Client: The target is a DUF1652 domain-containing protein from the Stutzerimonas stutzeri group: MSTRIRLPEALAELRQYFLPLRLEAITTSPSTVSLTLIDPRAERATIDDIACGPTLDRSELFALIGQIEARLRLTKPDMLDWLLTHQETSTGR

The starting binder is this nanobody: QVQLQESGGGLVQPGGSLRLSCAASGGFSDSDPLSWVRQAPGEGREWVSSILPLSGRTFYADSVKGRFTIARDNVKNTLYLLMDSLKSDDTAVYYCAKVWVNSRGSFAFHWGQGTQVTVSS

A model of the two together, with the target as the first chain:
Amino acid sequence: MSTRIRLPEALAELRQYFLPLRLEAITTSPSTVSLTLIDPRAERATIDDIACGPTLDRSELFALIGQIEARLRLTKPDMLDWLLTHQETSTGR
Amino acid sequence: QVQLQESGGGLVQPGGSLRLSCAASGGFSDSDPLSWVRQAPGEGREWVSSILPLSGRTFYADSVKGRFTIARDNVKNTLYLLMDSLKSDDTAVYYCAKVWVNSRGSFAFHWGQGTQVTVSS
Repeated sequence: MSTRIRLPEALAELRQYFLPLRLEAITTSPSTVSLTLIDPRAERATIDDIACGPTLDRSELFALIGQIEARLRLTKPDMLDWLLTHQETSTGR
Repeated sequence: QVQLQESGGGLVQPGGSLRLSCAASGGFSDSDPLSWVRQAPGEGREWVSSILPLSGRTFYADSVKGRFTIARDNVKNTLYLLMDSLKSDDTAVYYCAKVWVNSRGSFAFHWGQGTQVTVSS
């Protein structure tokens, strides 16, 4: 069985991982996407020109997550801090 | 250049346990996810588990969930895979892997040499 997932499914997993931040994805060419994360105060963090084929394996999906988190640490650390706090308190309201 | 070295593989009976280790000569990055992948003879590589360094969250393939545990020791710069309740389907070469998005926006891969796990009834 293949470990590769289709791009729409991979984007859905990214959206799920980054909740409660909103994640928007835009296909910018047949082989690239641009991702934007949006927090409750409407702050935005955009990662452009991500090379993606029609499928990804699981390791590639986690590499994308790692890049997004690393980018947030450098450019929008308050957004990253908020995210990590809210992911770790999944049972709170 | 960072080299990844896996160890801890061996021959084990079904239901047995093993702990795999992966040492990095230059240490692990704070930002790059670390993974275990495996490859059985004549098959493609299968993702097994990943750990994300910033969040510390762990993820498992459905085939190993509940039986395998990934862990990272930042003091020893060692990645572990604790394997319990081993089955014959787990027989494979296990690789420690670093996968990241490089400066050109493409995926880059670095693998160790692998360690053989054989589960024989």

How does it sit?

Consultant: Every structure and outcome here is computed rather than measured, and numbering runs sequentially along each chain. The nanobody covers a largely helical surface. Its P33, W47, S50, L52 and F59 surround target F62, while CDR2 also reaches target Y17 and E69. In CDR3, V99, V101 and F107 gather around target A63, and G105 makes a backbone hydrogen bond with target A51.

Client: Round one is V99T+F107I. Binder V99 touches target S59, E60 and A63, and F107 lies against target L56, E60, A63 and L64. What happens?

Consultant: It ranks worse, so the start remains our baseline, the best design so far. T99 only grazes target A63, and I107 keeps just L64. Lost nonpolar packing is the likely cost, though neither substitution can be singled out.

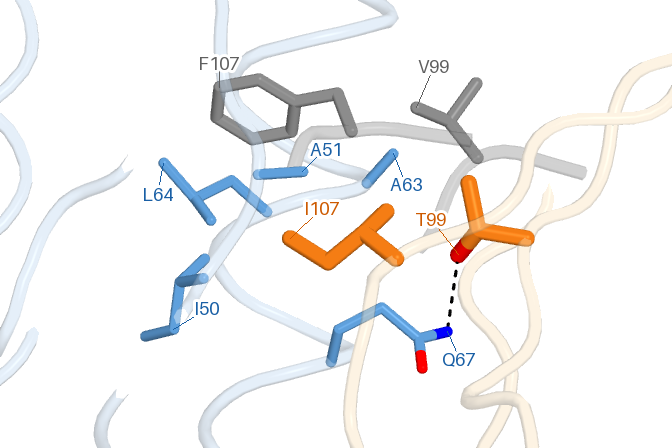
V99T+F107I near target I50, A51, A63, L64 and Q67, with the old binder laid onto the new pose (old side chains gray, new orange, target blue). Each close-up shows one of several predicted models, with close polar atoms joined by dashes; the discussion ignores those that don't recur across predictions.

Client: And V99I+F107I, replacing the same residues?

Consultant: This also ranks worse. I99 meets target S59 and A63, while I107 touches only E60. Both pairs remove the aromatic ring, which casts suspicion on F107I without isolating it.

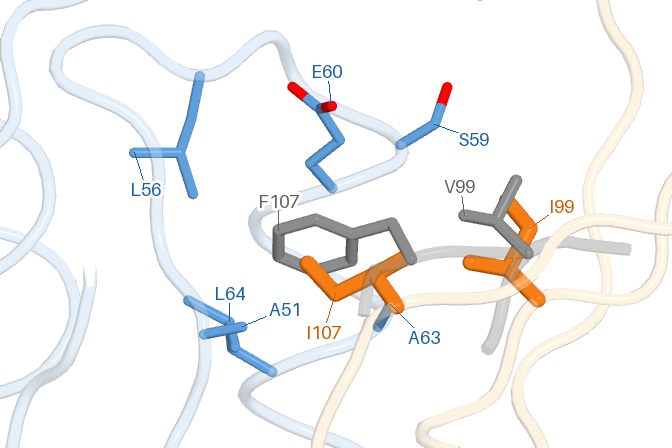
V99I+F107I with target A51, L56, S59, E60, A63 and L64.

Client: What about F107Y alone, on that same patch?

Consultant: The modelled interface deteriorates. Tyrosine retains target E60 and A63 but loses L56 and L64. Its polar hydroxyl may be hard to accommodate beside those leucines.

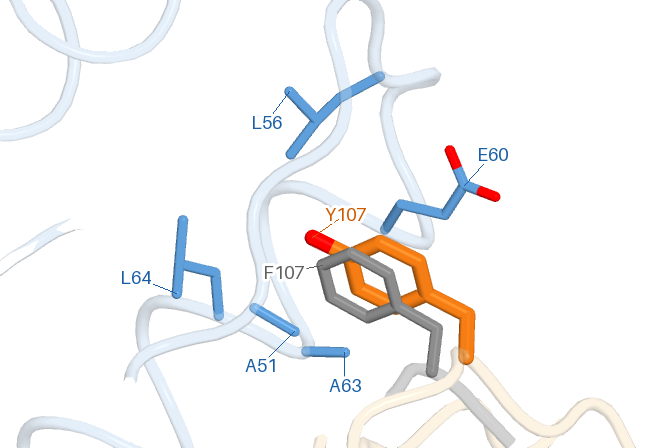
F107Y with target A51, L56, E60, A63 and L64.

Client: Round four is D32V+A108S, in CDR1 and CDR3. Neither original residue has a lasting contact with the target.

Consultant: The pair ranks better and becomes the baseline. Neither new residue makes steady contact either, so contacts do not explain the gain, and the credit cannot be divided.

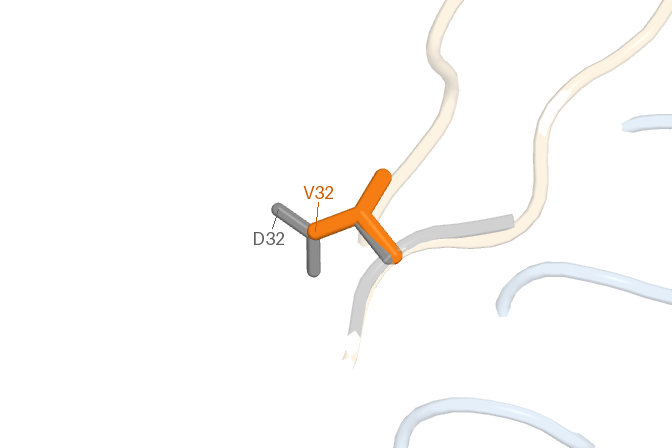
D32V, with no target residue near enough to draw.

Client: How does L52W fare? That CDR2 leucine nestles against target Y17, F62 and I65.

Consultant: It ranks far worse. The binder can no longer be placed reliably, so there are no new contacts to interpret. Tryptophan is plausibly too bulky for the space leucine fills.

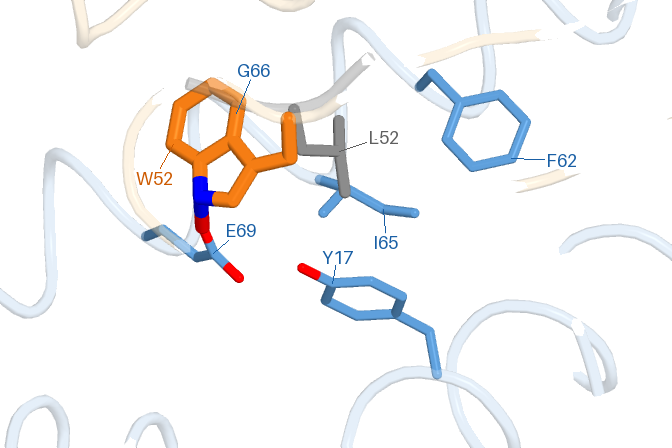
L52W with target Y17, F62, I65, G66 and E69.

Client: F107L replaces the ring lying on target L56, E60, A63 and L64. What is the result?

Consultant: It is predicted to be very harmful, and no trustworthy arrangement of the complex emerges. Hydrophobicity alone seems insufficient here, since a branched chain cannot offer phenylalanine's broad, flat face.

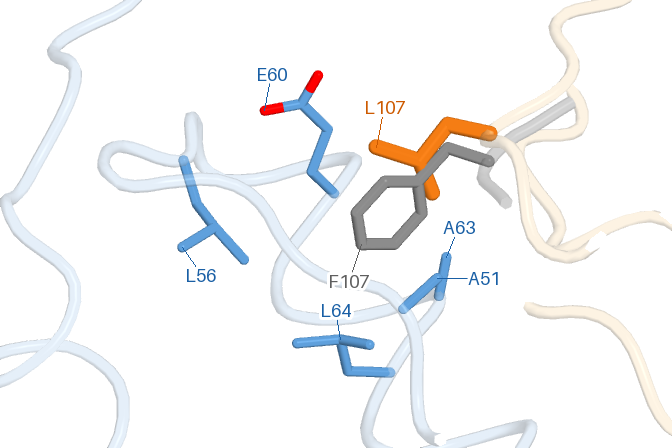
F107L with target A51, L56, E60, A63 and L64.

Client: Round seven is W100L, at a CDR3 tryptophan that only brushes target A63.

Consultant: The modelled interface deteriorates sharply. L100 has no stable contact, and the backbone hydrogen bond between binder G105 and target A51 disappears. The tryptophan may support the loop's shape despite hardly touching the target.

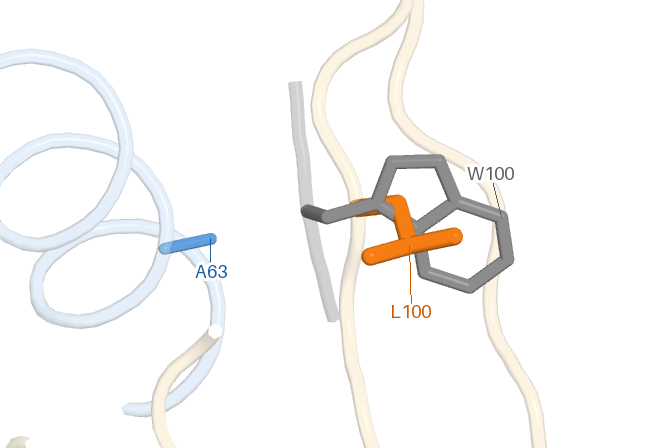
W100L with target A63.

Client: And P33A? This CDR1 proline rests on target F62, A63 and G66.

Consultant: It ranks better and is carried forward. A33 touches only target A63, but neighboring binder V32 now reaches target A63, G66 and Q67. Removing proline's backbone constraint may let the loop settle against the helix. The gain comes despite binder R57 losing its packing with target Q87, V99 leaving target S59, and G105 losing its bond to target A51.

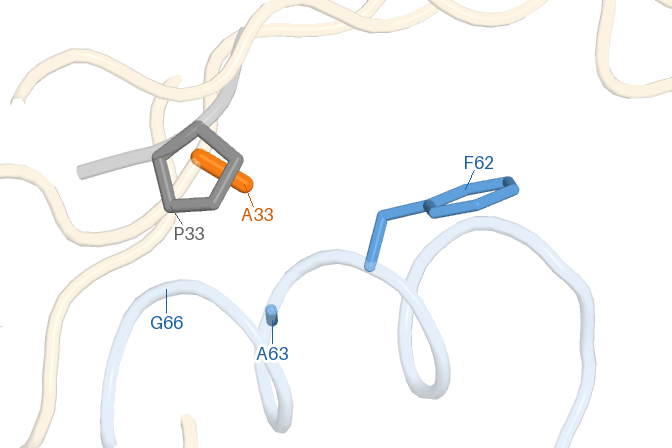
P33A with target F62, A63 and G66.

Client: Binder F59, in CDR2, contacts target Y17 and F62. What does F59L do?

Consultant: It ranks far worse. Leucine keeps target F62 but loses Y17, suggesting that the ring is needed to span both aromatic residues.

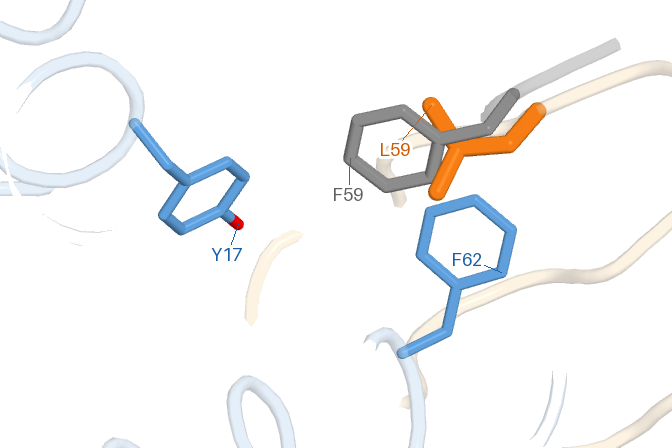
F59L with target Y17 and F62.

Client: And F59I, beside that same aromatic pair?

Consultant: It too is predicted to be very harmful. I59 holds only target F62. Binder R57 also loses target T89, and binder F109 loses target S59 and E60. Neither aliphatic shape appears to reproduce the ring's reach.

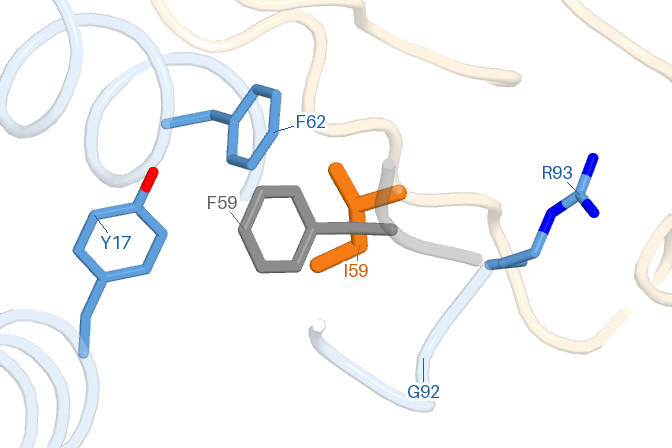
F59I with target Y17, F62, G92 and R93.

Client: Round eleven is V99I alone. In this baseline, the valine touches only target A63.

Consultant: The modelled interface improves, and this becomes the baseline. I99 still rests on target A63, while binder S35 gains a hydrogen bond to target S59. The extra carbon may adjust how the binder seats. This points further toward F107I as the problem in round two, although the background differed.

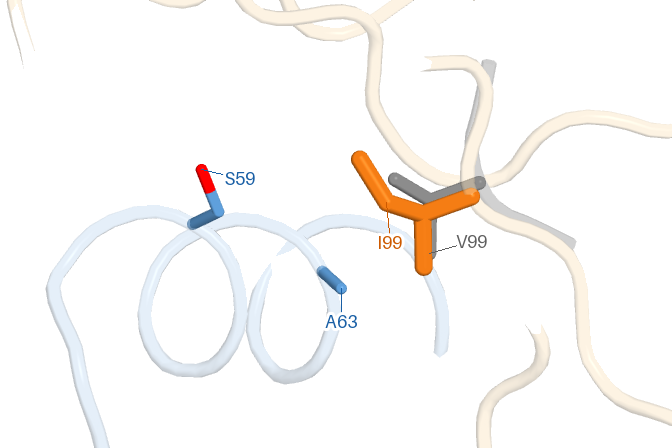
V99I with target S59 and A63.

Client: What about V32L? The valine now lies against target A63, G66 and Q67.

Consultant: That ranks far worse. Leucine keeps target A63 and Q67 but loses G66, and binder V101 parts from target Q67. New contacts from binder A33 to target F62 and binder I99 to target S59 do not compensate. Compact valine probably fits the shallow surface at the glycine more closely.

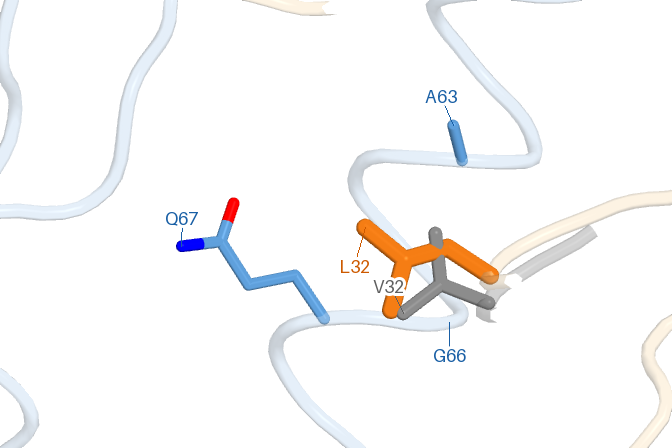
V32L with target A63, G66 and Q67.

Client: Next is T58K+F107P. Binder T58 has no persistent contact, and F107 currently covers target E60, A63 and L64.

Consultant: The pair is predicted to be harmful. Neither new residue engages the target steadily. Losing the ring's packing is a likely cause, though the lysine's effect is not isolated.

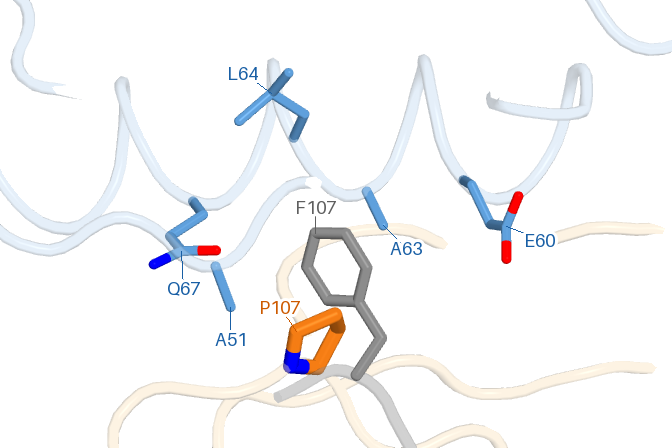
F107P with target A51, E60, A63, L64 and Q67.

Client: Binder R57 leans on target Y17 and hydrogen-bonds to target Q87 and the backbone of L84. How does R57S compare?

Consultant: It ranks about the same, so it is predicted to be harmless, and the baseline keeps arginine. Serine both touches and hydrogen-bonds to target Y17. Binder S55 also gains a bond to that tyrosine, and binder L52 reaches target G66. These contacts may offset the lost ones.

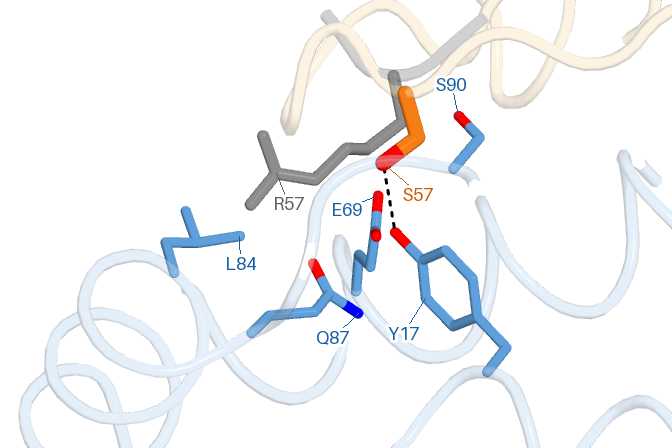
R57S with target Y17, E69, L84, Q87 and S90.

Client: And S55W? This CDR2 serine hydrogen-bonds to target E69 and touches L84.

Consultant: The modelled interface deteriorates greatly. Tryptophan reaches target L80 and L84 but gives up the E69 bond, and binder L54 loses target A70. Its bulk may displace the loop.

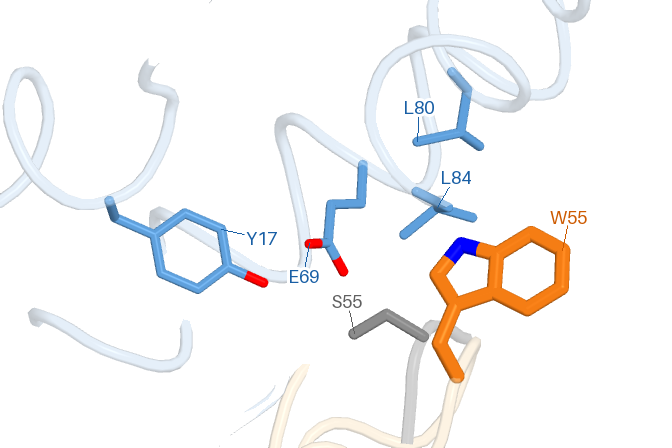
S55W with target Y17, E69, L80 and L84.

Client: What does S55N do at that spot by target E69 and L84?

Consultant: It ranks worse, even though asparagine keeps both contacts and adds a hydrogen bond to target Y17. Binder L54 again loses target A70, so a larger side chain here may cost its neighbor a close fit.

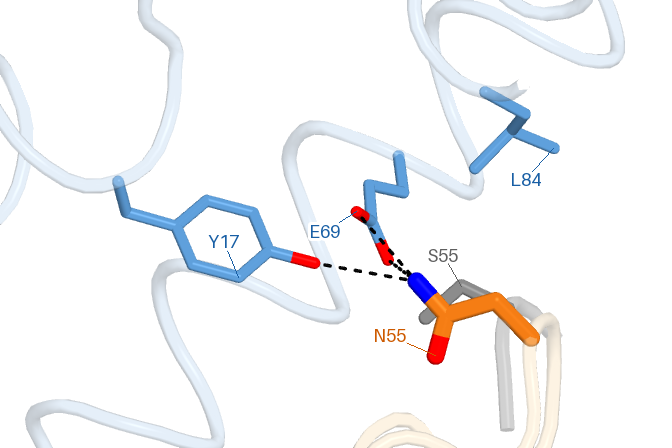
S55N with target Y17, E69 and L84.

Client: Round seventeen is T58R+F107V, replacing the noncontacting threonine and the ring on target E60, A63 and L64.

Consultant: The modelled interface deteriorates. Binder R58 finds no steady partner, and V107 merely skims target A63 and Q67. Binder K65 gains target R93, but binder V32 and A33 leave target A63, and S35 loses its bond to target S59. Ring loss is again plausible, though the arginine may contribute.

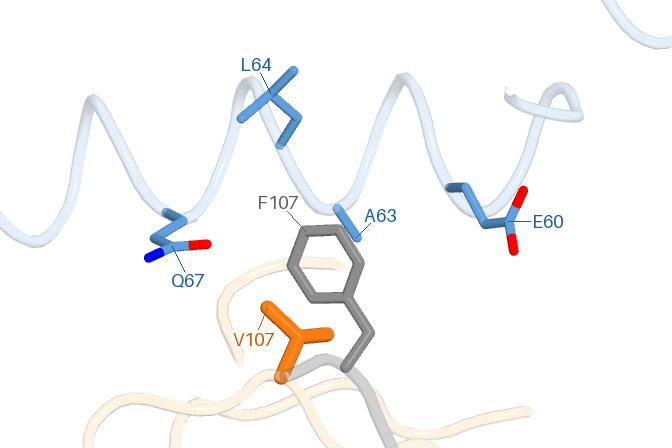
F107V with target E60, A63, L64 and Q67.

Client: And S50K+T58Y? Binder S50 sits against target F62, while T58 has no regular partner.

Consultant: The pair ranks far worse, with no dependable placement of the binder. A long, charged lysine might crowd target F62, but its effect cannot be separated from the tyrosine's.

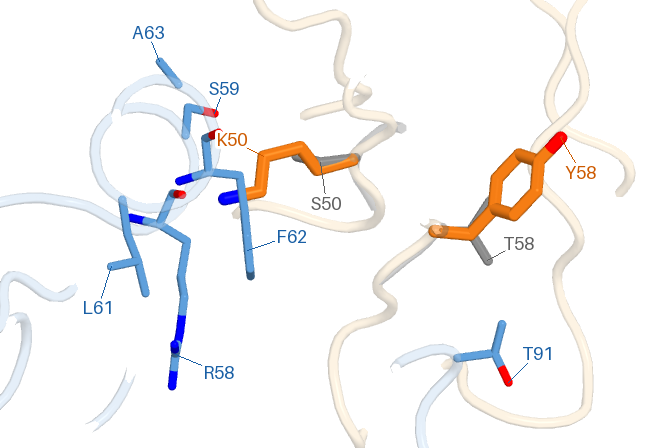
S50K+T58Y laid onto the earlier design's pose, with target R58, S59, L61, F62, A63 and T91.

Client: Which design comes out best overall?

Consultant: The one carrying D32V+P33A+V99I+A108S. It ranks far better than the start, and its interface is predicted with confidence. Its sequence is: QVQLQESGGGLVQPGGSLRLSCAASGGFSDSVALSWVRQAPGEGREWVSSILPLSGRTFYADSVKGRFTIARDNVKNTLYLLMDSLKSDDTAVYYCAKIWVNSRGSFSFHWGQGTQVTVSS

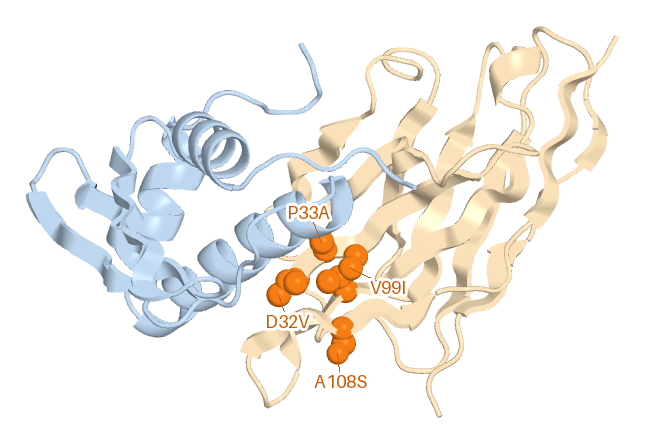
The final complex, with the target pale blue, the binder pale orange and the side chains changed from the start as orange spheres.

Client: So what does this target want from a binder?

Consultant: The predictions favor closely fitted nonpolar side chains around target F62 and A63. On the binder, that means phenylalanine at 59 to span target Y17 and F62, phenylalanine at 107 to cover target E60, A63 and L64, and leucine at 52 against target F62 and I65. They also favor compact V32 and A33, isoleucine at 99, and keeping W100, perhaps as loop support.

Among polar contacts, a small serine at binder 55 suits target E69, while binder 57 accepts arginine or serine. The predictions argue against extra bulk at binder 32, 52 and 55, aliphatic replacements at 59, 100 and 107, and a hydroxyl on the ring at 107.